Designing a minibinder against a RiboL-PSP-HEPN domain-containing protein

The binder covers a mostly helical surface of its target, a RiboL-PSP-HEPN domain-containing protein from Pseudomonadota. Leucines and aromatic side chains lie along these helices, bordered by charged residues and short loops. The 76-residue binder meets them with its second and third helices and nearby loops. All structures and outcomes here are computed, and none has been checked by experiment.

Target sequence: MIAKSYILKNLQWLDKQYNSAKSQRASLLYSKLALLELCGWIEESMDDVVNRCVNKNVKKHQYRQYLKEQVVERNSGFDYERHFRSMLVQIVGFSVFEKLEKRVDPVKLHLFKSSLGSLKTIRNSAAHTHIKGITPNVKAPSWCQGELYKIYDGLITFDQTLRLLKK

Starting binder: SGKKMTKKQKKNAEELLEKLRKGIGAPRVIGLVALLQEFMKKNGIDLAEVKEEDTEFLEFIDKIIDIYNQIFKASQ

Co-folded model of the target and the binder:
Amino acid sequence: MIAKSYILKNLQWLDKQYNSAKSQRASLLYSKLALLELCGWIEESMDDVVNRCVNKNVKKHQYRQYLKEQVVERNSGFDYERHFRSMLVQIVGFSVFEKLEKRVDPVKLHLFKSSLGSLKTIRNSAAHTHIKGITPNVKAPSWCQGELYKIYDGLITFDQTLRLLKK
Amino acid sequence: SGKKMTKKQKKNAEELLEKLRKGIGAPRVIGLVALLQEFMKKNGIDLAEVKEEDTEFLEFIDKIIDIYNQIFKASQ
């Protein structure tokens, strides 16, 4: 099961700090914290989906352990193609993944991919804003909440569709 | 000028930073907000009341962010 309640509470708490901040520097730091917390949640949640996929499709403990250690634990990031799809394809192959992708709601898939791309761009931009006194391009924690819903919906749809696919 | 960290608050801050640094290269998720909330509660700090001139508190948060950015960079 993908846990959402803790990340939503944490983003809401950061949004309260951001809106009450006594300085622009403080509000920027709270935005960066929200982004980092969301990115960590995404990676953990993707791992949860992929690990369930391993357990569903592979029965021998030693083979499950191999995949968890060599595919899931070694893979990092949250790019759709480079990380999420790559992990799933290593478990079920492209033929099954293609069927999975066709069954996922195309609107949810689009929003999922788009949100992952936007988050990567903004996180990389936010990581560099502290270097010089330049206007930061970071978003309020409430923006992160909106992205959370898009990514959560995408992950749930993949997770549910994976459970329904026949081996 | 701005509020300074007490000696005890500085010690607690360095302990937290040390824990986070030891986690560089570890599994991708560290409960950042929960750790920050625990630190603020233990030290009687209201994050919403931190002012621009409270530079020691802002620098502490900035150091946390720098550590986490290193974690994400190392996971590429």
């Amino acid at each position: 099961m993908i846990a959402k309640s803790y990340i939503l509470k944490n983003l809401q708490w950061l949004d309260k700090q951001y809106n009450s901040a006594k300085s622009q520097r403080a509000s920027l730091l709270y935005s960066k914290l929200a982004l980092l917390e969301l990115c960590g949640w995404i990676e953990e949640s993707m791992d949860d989906v992929v690990n369930r996929c391993v357990n569903k499709n592979v029965k021998k403990h030693q083979y499950r352990q191999y995949l968890k250690e060599q595919v899931v634990e070694r893979n990092s990031g949250f790019d759709y193609e480079r990380h999420f799809r790559s992990m799933l394809v290593q478990i079920v192959g492209f033929s099954v993944f293609e069927k999975l992708e066709k069954r996922v709601d195309p609107v949810k898939l689009h929003l999922f991919k788009s949100s992952l791309g936007s988050l990567k761009t903004i996180r990389n931009s936010a990581a560099h804003t502290h270097i010089k006194g330049i206007t930061p391009n970071v978003k309020a924690p409430s923006w992160c909440q909106g992205e959370l819903y898009k990514i959560y919906d995408g992950l749930i749809t993949f997770d549910q569709t994976l459970r329904l696919l026949k081996k | 000028s701005g509020k300074k960290m007490t000696k005890k608050q500085k010690k607690n801050a360095e302990e937290l930073l040390e824990k986070l640094r030891k986690g560089i290269g570890a599994p991708r998720v560290i409960g950042l907000v929960a750790l920050l909330q625990e630190f603020m509660k233990k030290n009687g700090i209201d994050l919403a009341e931190v002012k621009e001139e409270d530079t020691e508190f802002l620098e502490f948060i900035d150091k946390i962010i720098d550590i986490y950015n290193q974690i994400f960079k190392a996971s590429q």

Each mutant is built on the baseline, the best design so far, and is compared with it. Edits always refer to the binder.

The first mutant, p.Ala48Ser, leaves predicted binding about the same. This loop position keeps its backbone hydrogen bond to target Gln17, and serine adds packing against target Ser20. The bond needs no particular side chain, which may explain the tolerance.

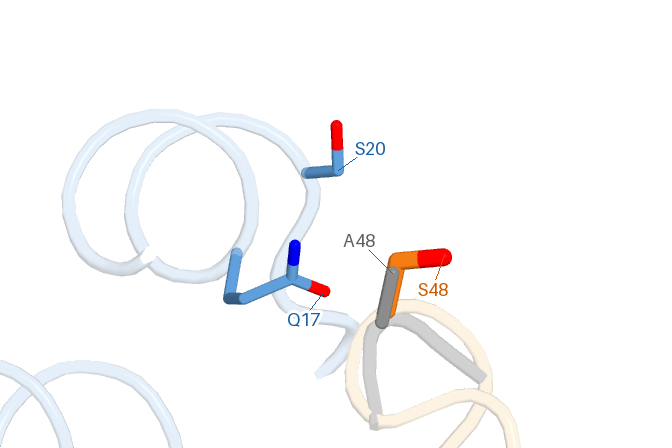
The p.Ala48Ser edit beside target Gln17 and Ser20, with the old side chain gray, the new one orange and target residues blue. Only one of the repeated predictions is pictured each time, with dashes for its possible hydrogen bonds; the discussion ignores those that don't recur across predictions.

With p.Asp46Met, in the same loop, predicted binding is much weaker. Aspartate only grazes target Gln17, and methionine finds no steady partner. So small a contact does not explain the loss. Aspartate often stabilizes turns, so it may help shape the loop.

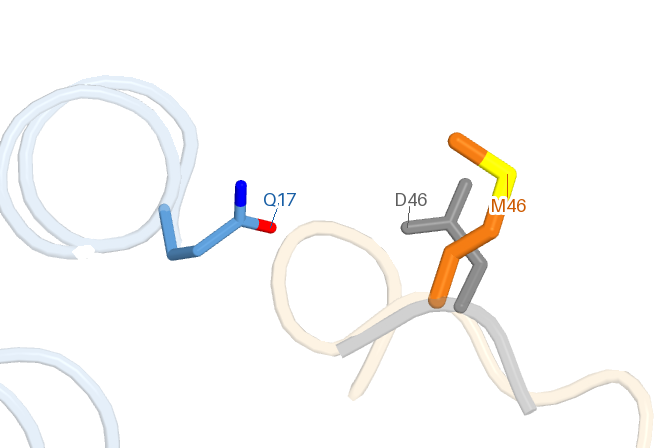
The p.Asp46Met edit near target Gln17.

Another loop edit, p.Glu49Leu, is predicted to impair binding severely. Glutamate brushes target Lys22, whereas leucine makes no lasting contact. The binder shifts: its Val33 loses target Asn10 and Leu14, and its Leu47 loses target Gln17, despite new packing near its C-terminus. A negative charge near the lysine may help position the loop.

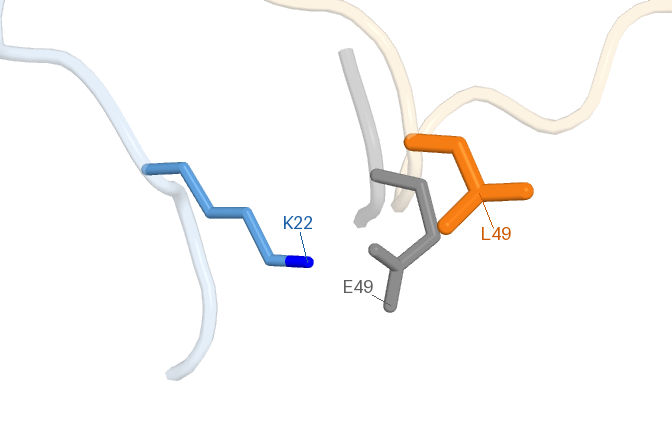
The p.Glu49Leu edit near target Lys22.

At the end of helix 3, p.Ser75Thr makes little difference to predicted binding. Threonine retains the backbone hydrogen bond to target Ser76 and also packs against it, a conservative change at the edge of the interface.

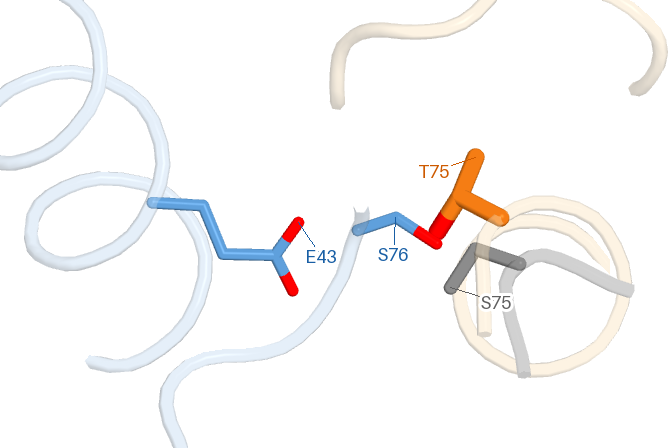
The p.Ser75Thr edit with target Glu43 and Ser76.

Predicted binding also holds steady with p.Leu32Phe in helix 2. The backbone hydrogen bond to target Glu37 survives, but the ring does not reproduce leucine's packing on target Leu33. Binder Gly31 and Tyr68 gain hydrogen bonds to that glutamate, while binder Ile65 loses target Leu36, so gains and losses may cancel.

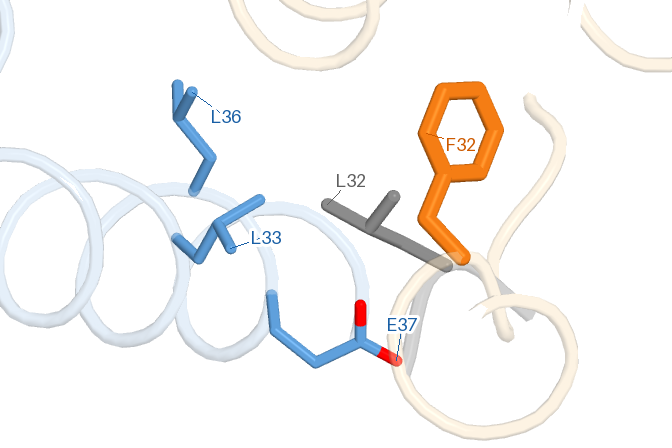
The p.Leu32Phe edit with target Leu33, Leu36 and Glu37.

The mutant p.Ala34Pro is predicted to improve binding and becomes the baseline. Alanine has no steady target contact, and proline only lightly touches target Asn10 and Glu37, hardly enough to explain the gain. Proline restricts the backbone and is often accommodated in a helix's first turn, so it may steady this part of helix 2.

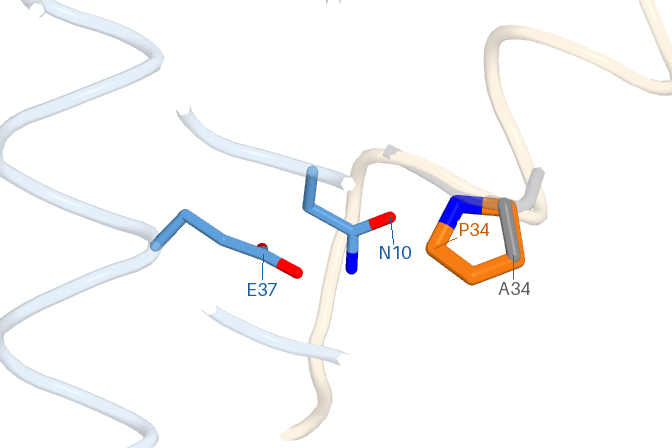
The p.Ala34Pro edit near target Asn10 and Glu37.

With p.Lys73Ile in helix 3, predicted binding is stronger, and this edit is carried forward too. Lysine makes no consistent contact, while isoleucine packs against target Ala127, His128 and Ile131. A branched hydrocarbon plausibly suits that patch better than a flexible, charged chain. Farther back along the helix, binder Glu59 gains a salt bridge to target Arg25, and binder Asp62 gains hydrogen bonds to target His130.

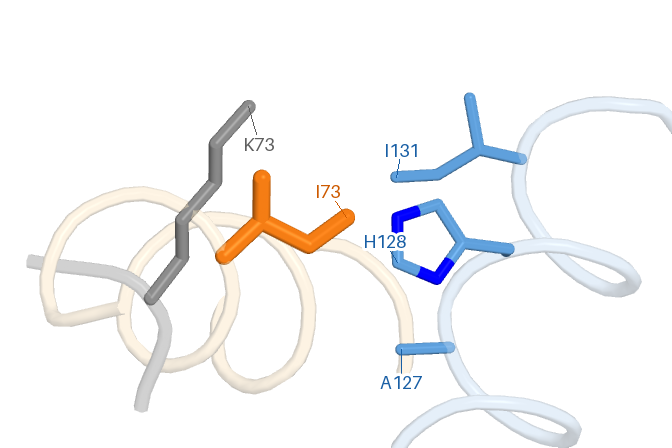
The p.Lys73Ile edit with target Ala127, His128 and Ile131.

Swapping one isomer for another, p.Ile65Leu has essentially no effect on predicted binding. Both side chains pack against target Leu29, Lys32, Leu33, Leu36 and His130, although the salt bridge from binder Glu59 disappears. This site seems to accept either branching pattern.

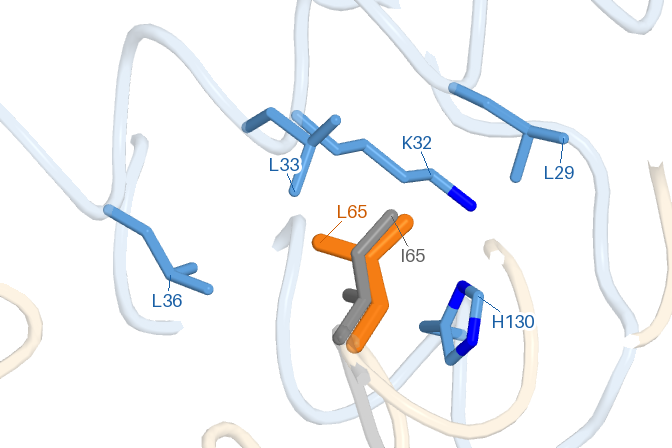
The p.Ile65Leu edit among target Leu29, Lys32, Leu33, Leu36 and His130.

Also in helix 3, p.Phe72Met is predicted to impair binding. In the baseline, phenylalanine lies against target Lys120, Arg123, Asn124 and Ala127. Methionine keeps only Arg123 of these and picks up target Cys39. Binder Glu59 and Asp62 also lose their polar bonds to the target. In this pose, the slimmer side chain apparently cannot replace the ring's broad surface.

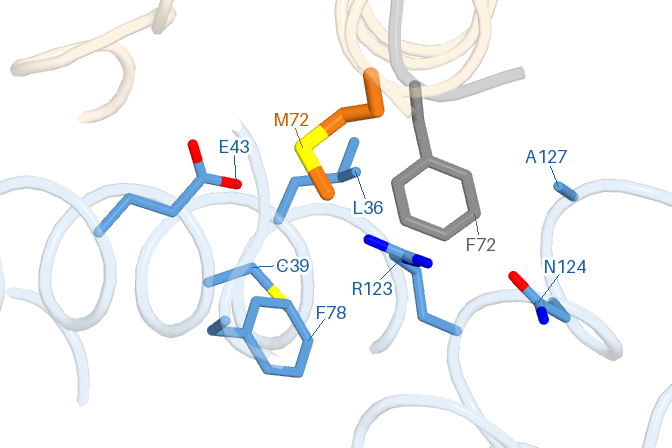
The p.Phe72Met edit with target Leu36, Cys39, Glu43, Phe78, Arg123, Asn124 and Ala127.

Combining p.Tyr68Leu and p.Ser75Gln leaves predicted binding roughly unchanged. Leucine packs on target Leu36 as tyrosine does, and glutamine rests more fully against target Ser76 than serine, while binder Gln76 loses a hydrogen bond to target Lys120. The two edits' separate effects are unknown.

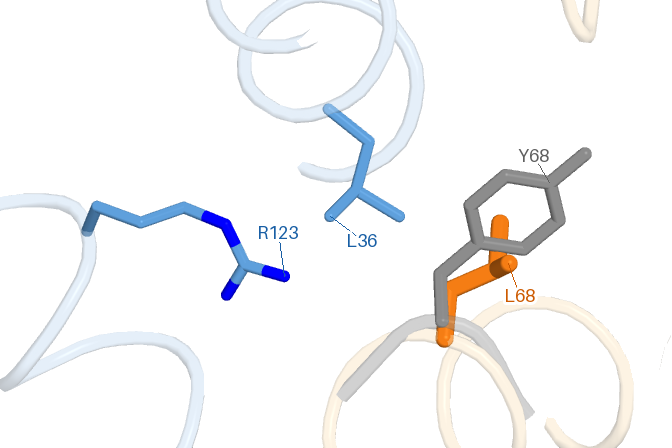
The p.Tyr68Leu edit with target Leu36 and Arg123.

When p.Leu58Met and p.Phe72Met are made together, predicted binding is stronger, and both enter the baseline. The binder settles into a shifted pose. Position 58, in helix 3, trades target Ala26 and Leu29 for Ser23 while keeping Arg25. Binder Met72 now nestles among target Lys32, Leu35, Leu36, Arg123, Ala126 and Ala127. Binder Leu47 gives up target Trp13, Gln17 and Tyr30, but binder Met40 reaches that tryptophan, and the backbones of binder Ala48 and target Lys22 form a hydrogen bond.

Recall that p.Phe72Met alone is predicted to impair binding. Perhaps the change at 58 lets the helix move so that the flexible Met72 finds a better seat. Since p.Leu58Met is not tried alone, the gain belongs to the pair.

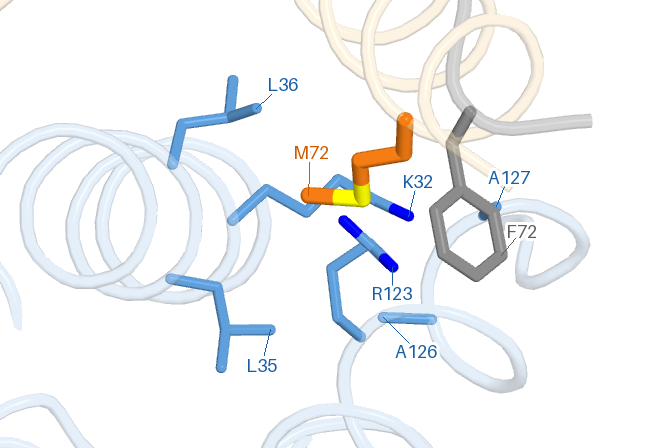
The p.Phe72Met edit with target Lys32, Leu35, Leu36, Arg123, Ala126 and Ala127, with the old binder laid onto the new pose.

Back in the loop, p.Ala48Pro produces no appreciable change in predicted binding. Proline keeps the backbone bond to target Lys22 and packs on target Gln17, Ser20 and Tyr30, but loses alanine's backbone hydrogen bond to that tyrosine. The new packing may simply offset the lost bond.

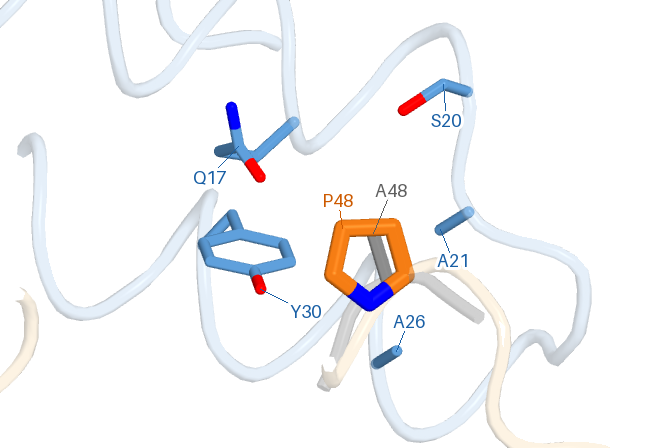
The p.Ala48Pro edit with target Gln17, Ser20, Ala21, Ala26 and Tyr30.

The larger ring of p.Tyr68Trp is predicted neither to improve nor to impair binding. Tryptophan covers the same target residues as tyrosine, Leu29, Lys32, Leu33 and Leu36, and adds a hydrogen bond to the backbone of Leu29. Meanwhile, binder Ala48 loses its bond to target Tyr30. Tyrosine may already cover this patch adequately.

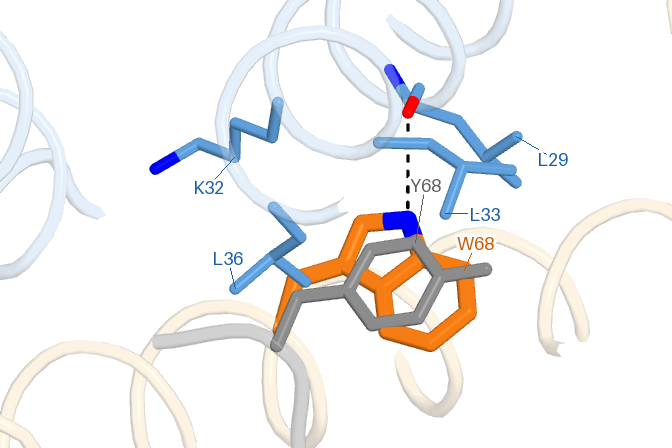
The p.Tyr68Trp edit with target Leu29, Lys32, Leu33 and Leu36.

Predicted binding is weaker with p.Leu36Glu in helix 2. The binder's leucine sits in light contact with target Leu29, Tyr30 and Leu33. Glutamate instead brings a negative charge close to target Glu37, and the binder adopts a different pose. Repulsion and the cost of placing a charge among nonpolar groups are both plausible causes.

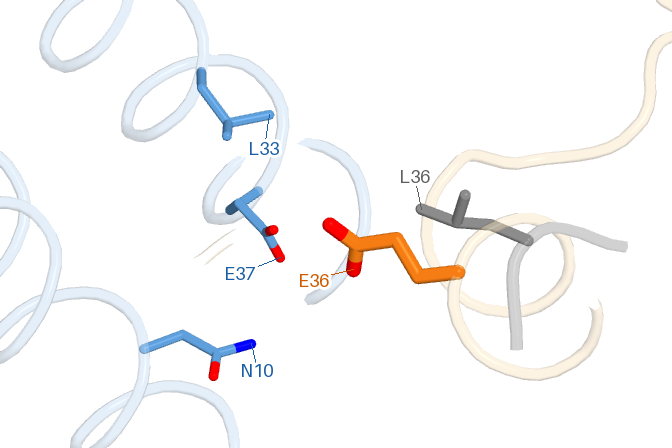
The p.Leu36Glu edit with target Asn10, Leu33 and Glu37, with the old binder laid onto the new pose.

With p.Ala48Arg, predicted binding stays about level. Arginine keeps the backbone bond to target Lys22, hydrogen-bonds to target Gln17 and Ser20, and packs on these two as well as Ala21 and Tyr30. However, binder Met58 loses target Ser23, and binder Ile61 loses target Leu29. As with serine and proline here, added local contact brings no net predicted gain.

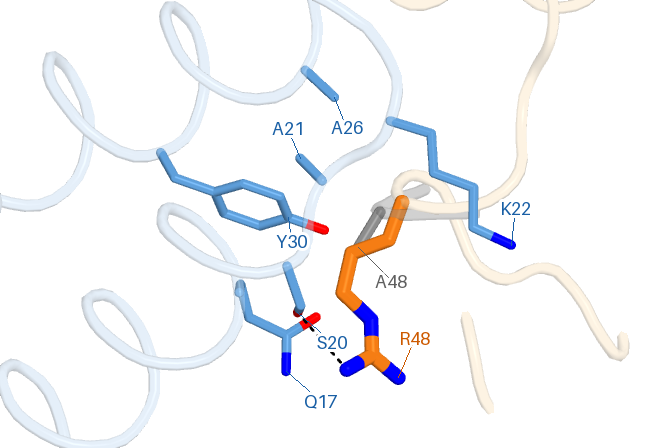
The p.Ala48Arg edit with target Gln17, Ser20, Ala21, Lys22, Ala26 and Tyr30.

The best design overall carries p.Ala34Pro, p.Leu58Met, p.Phe72Met and p.Lys73Ile. Its predicted binding is much stronger than the starting binder's, and its interface is modelled with confidence.

Final binder: SGKKMTKKQKKNAEELLEKLRKGIGAPRVIGLVPLLQEFMKKNGIDLAEVKEEDTEFMEFIDKIIDIYNQIMIASQ

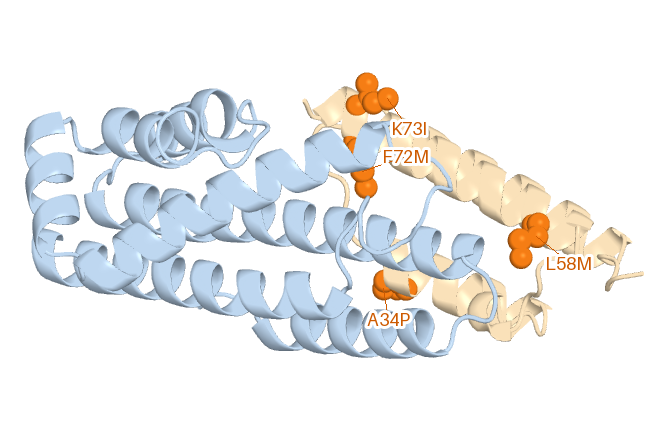
The final complex, with the target pale blue, the binder pale orange and side chains that differ from the start as orange spheres.

For this target, the predictions favor a nonpolar face on helix 3, with binder Ile61, Ile65 and Tyr68 covering the stretch from target Arg25 to Leu36. They favor a branched hydrophobic residue at 73, near target His128, and methionine at 72 when paired with methionine at 58. In helix 2 they favor proline at 34, while binder Val33, Gln37 and Met40 cover target Trp13. Polar contacts complete the modelled interface: the backbone of binder Gly31 and Leu32 bonds to target Glu37, and salt bridges join binder Arg28 to target Glu43 and Asp47, binder Glu49 to target Lys22, and binder Asp62 to target Arg25.

Binder position 48 tolerates varied side chains, and 32, 65, 68 and 75 accept similar ones, without predicted benefit. The predictions argue against hydrophobic replacements for binder Asp46 and Glu49, against methionine at 72 on its own, and against a negative charge at binder position 36, close to target Glu37.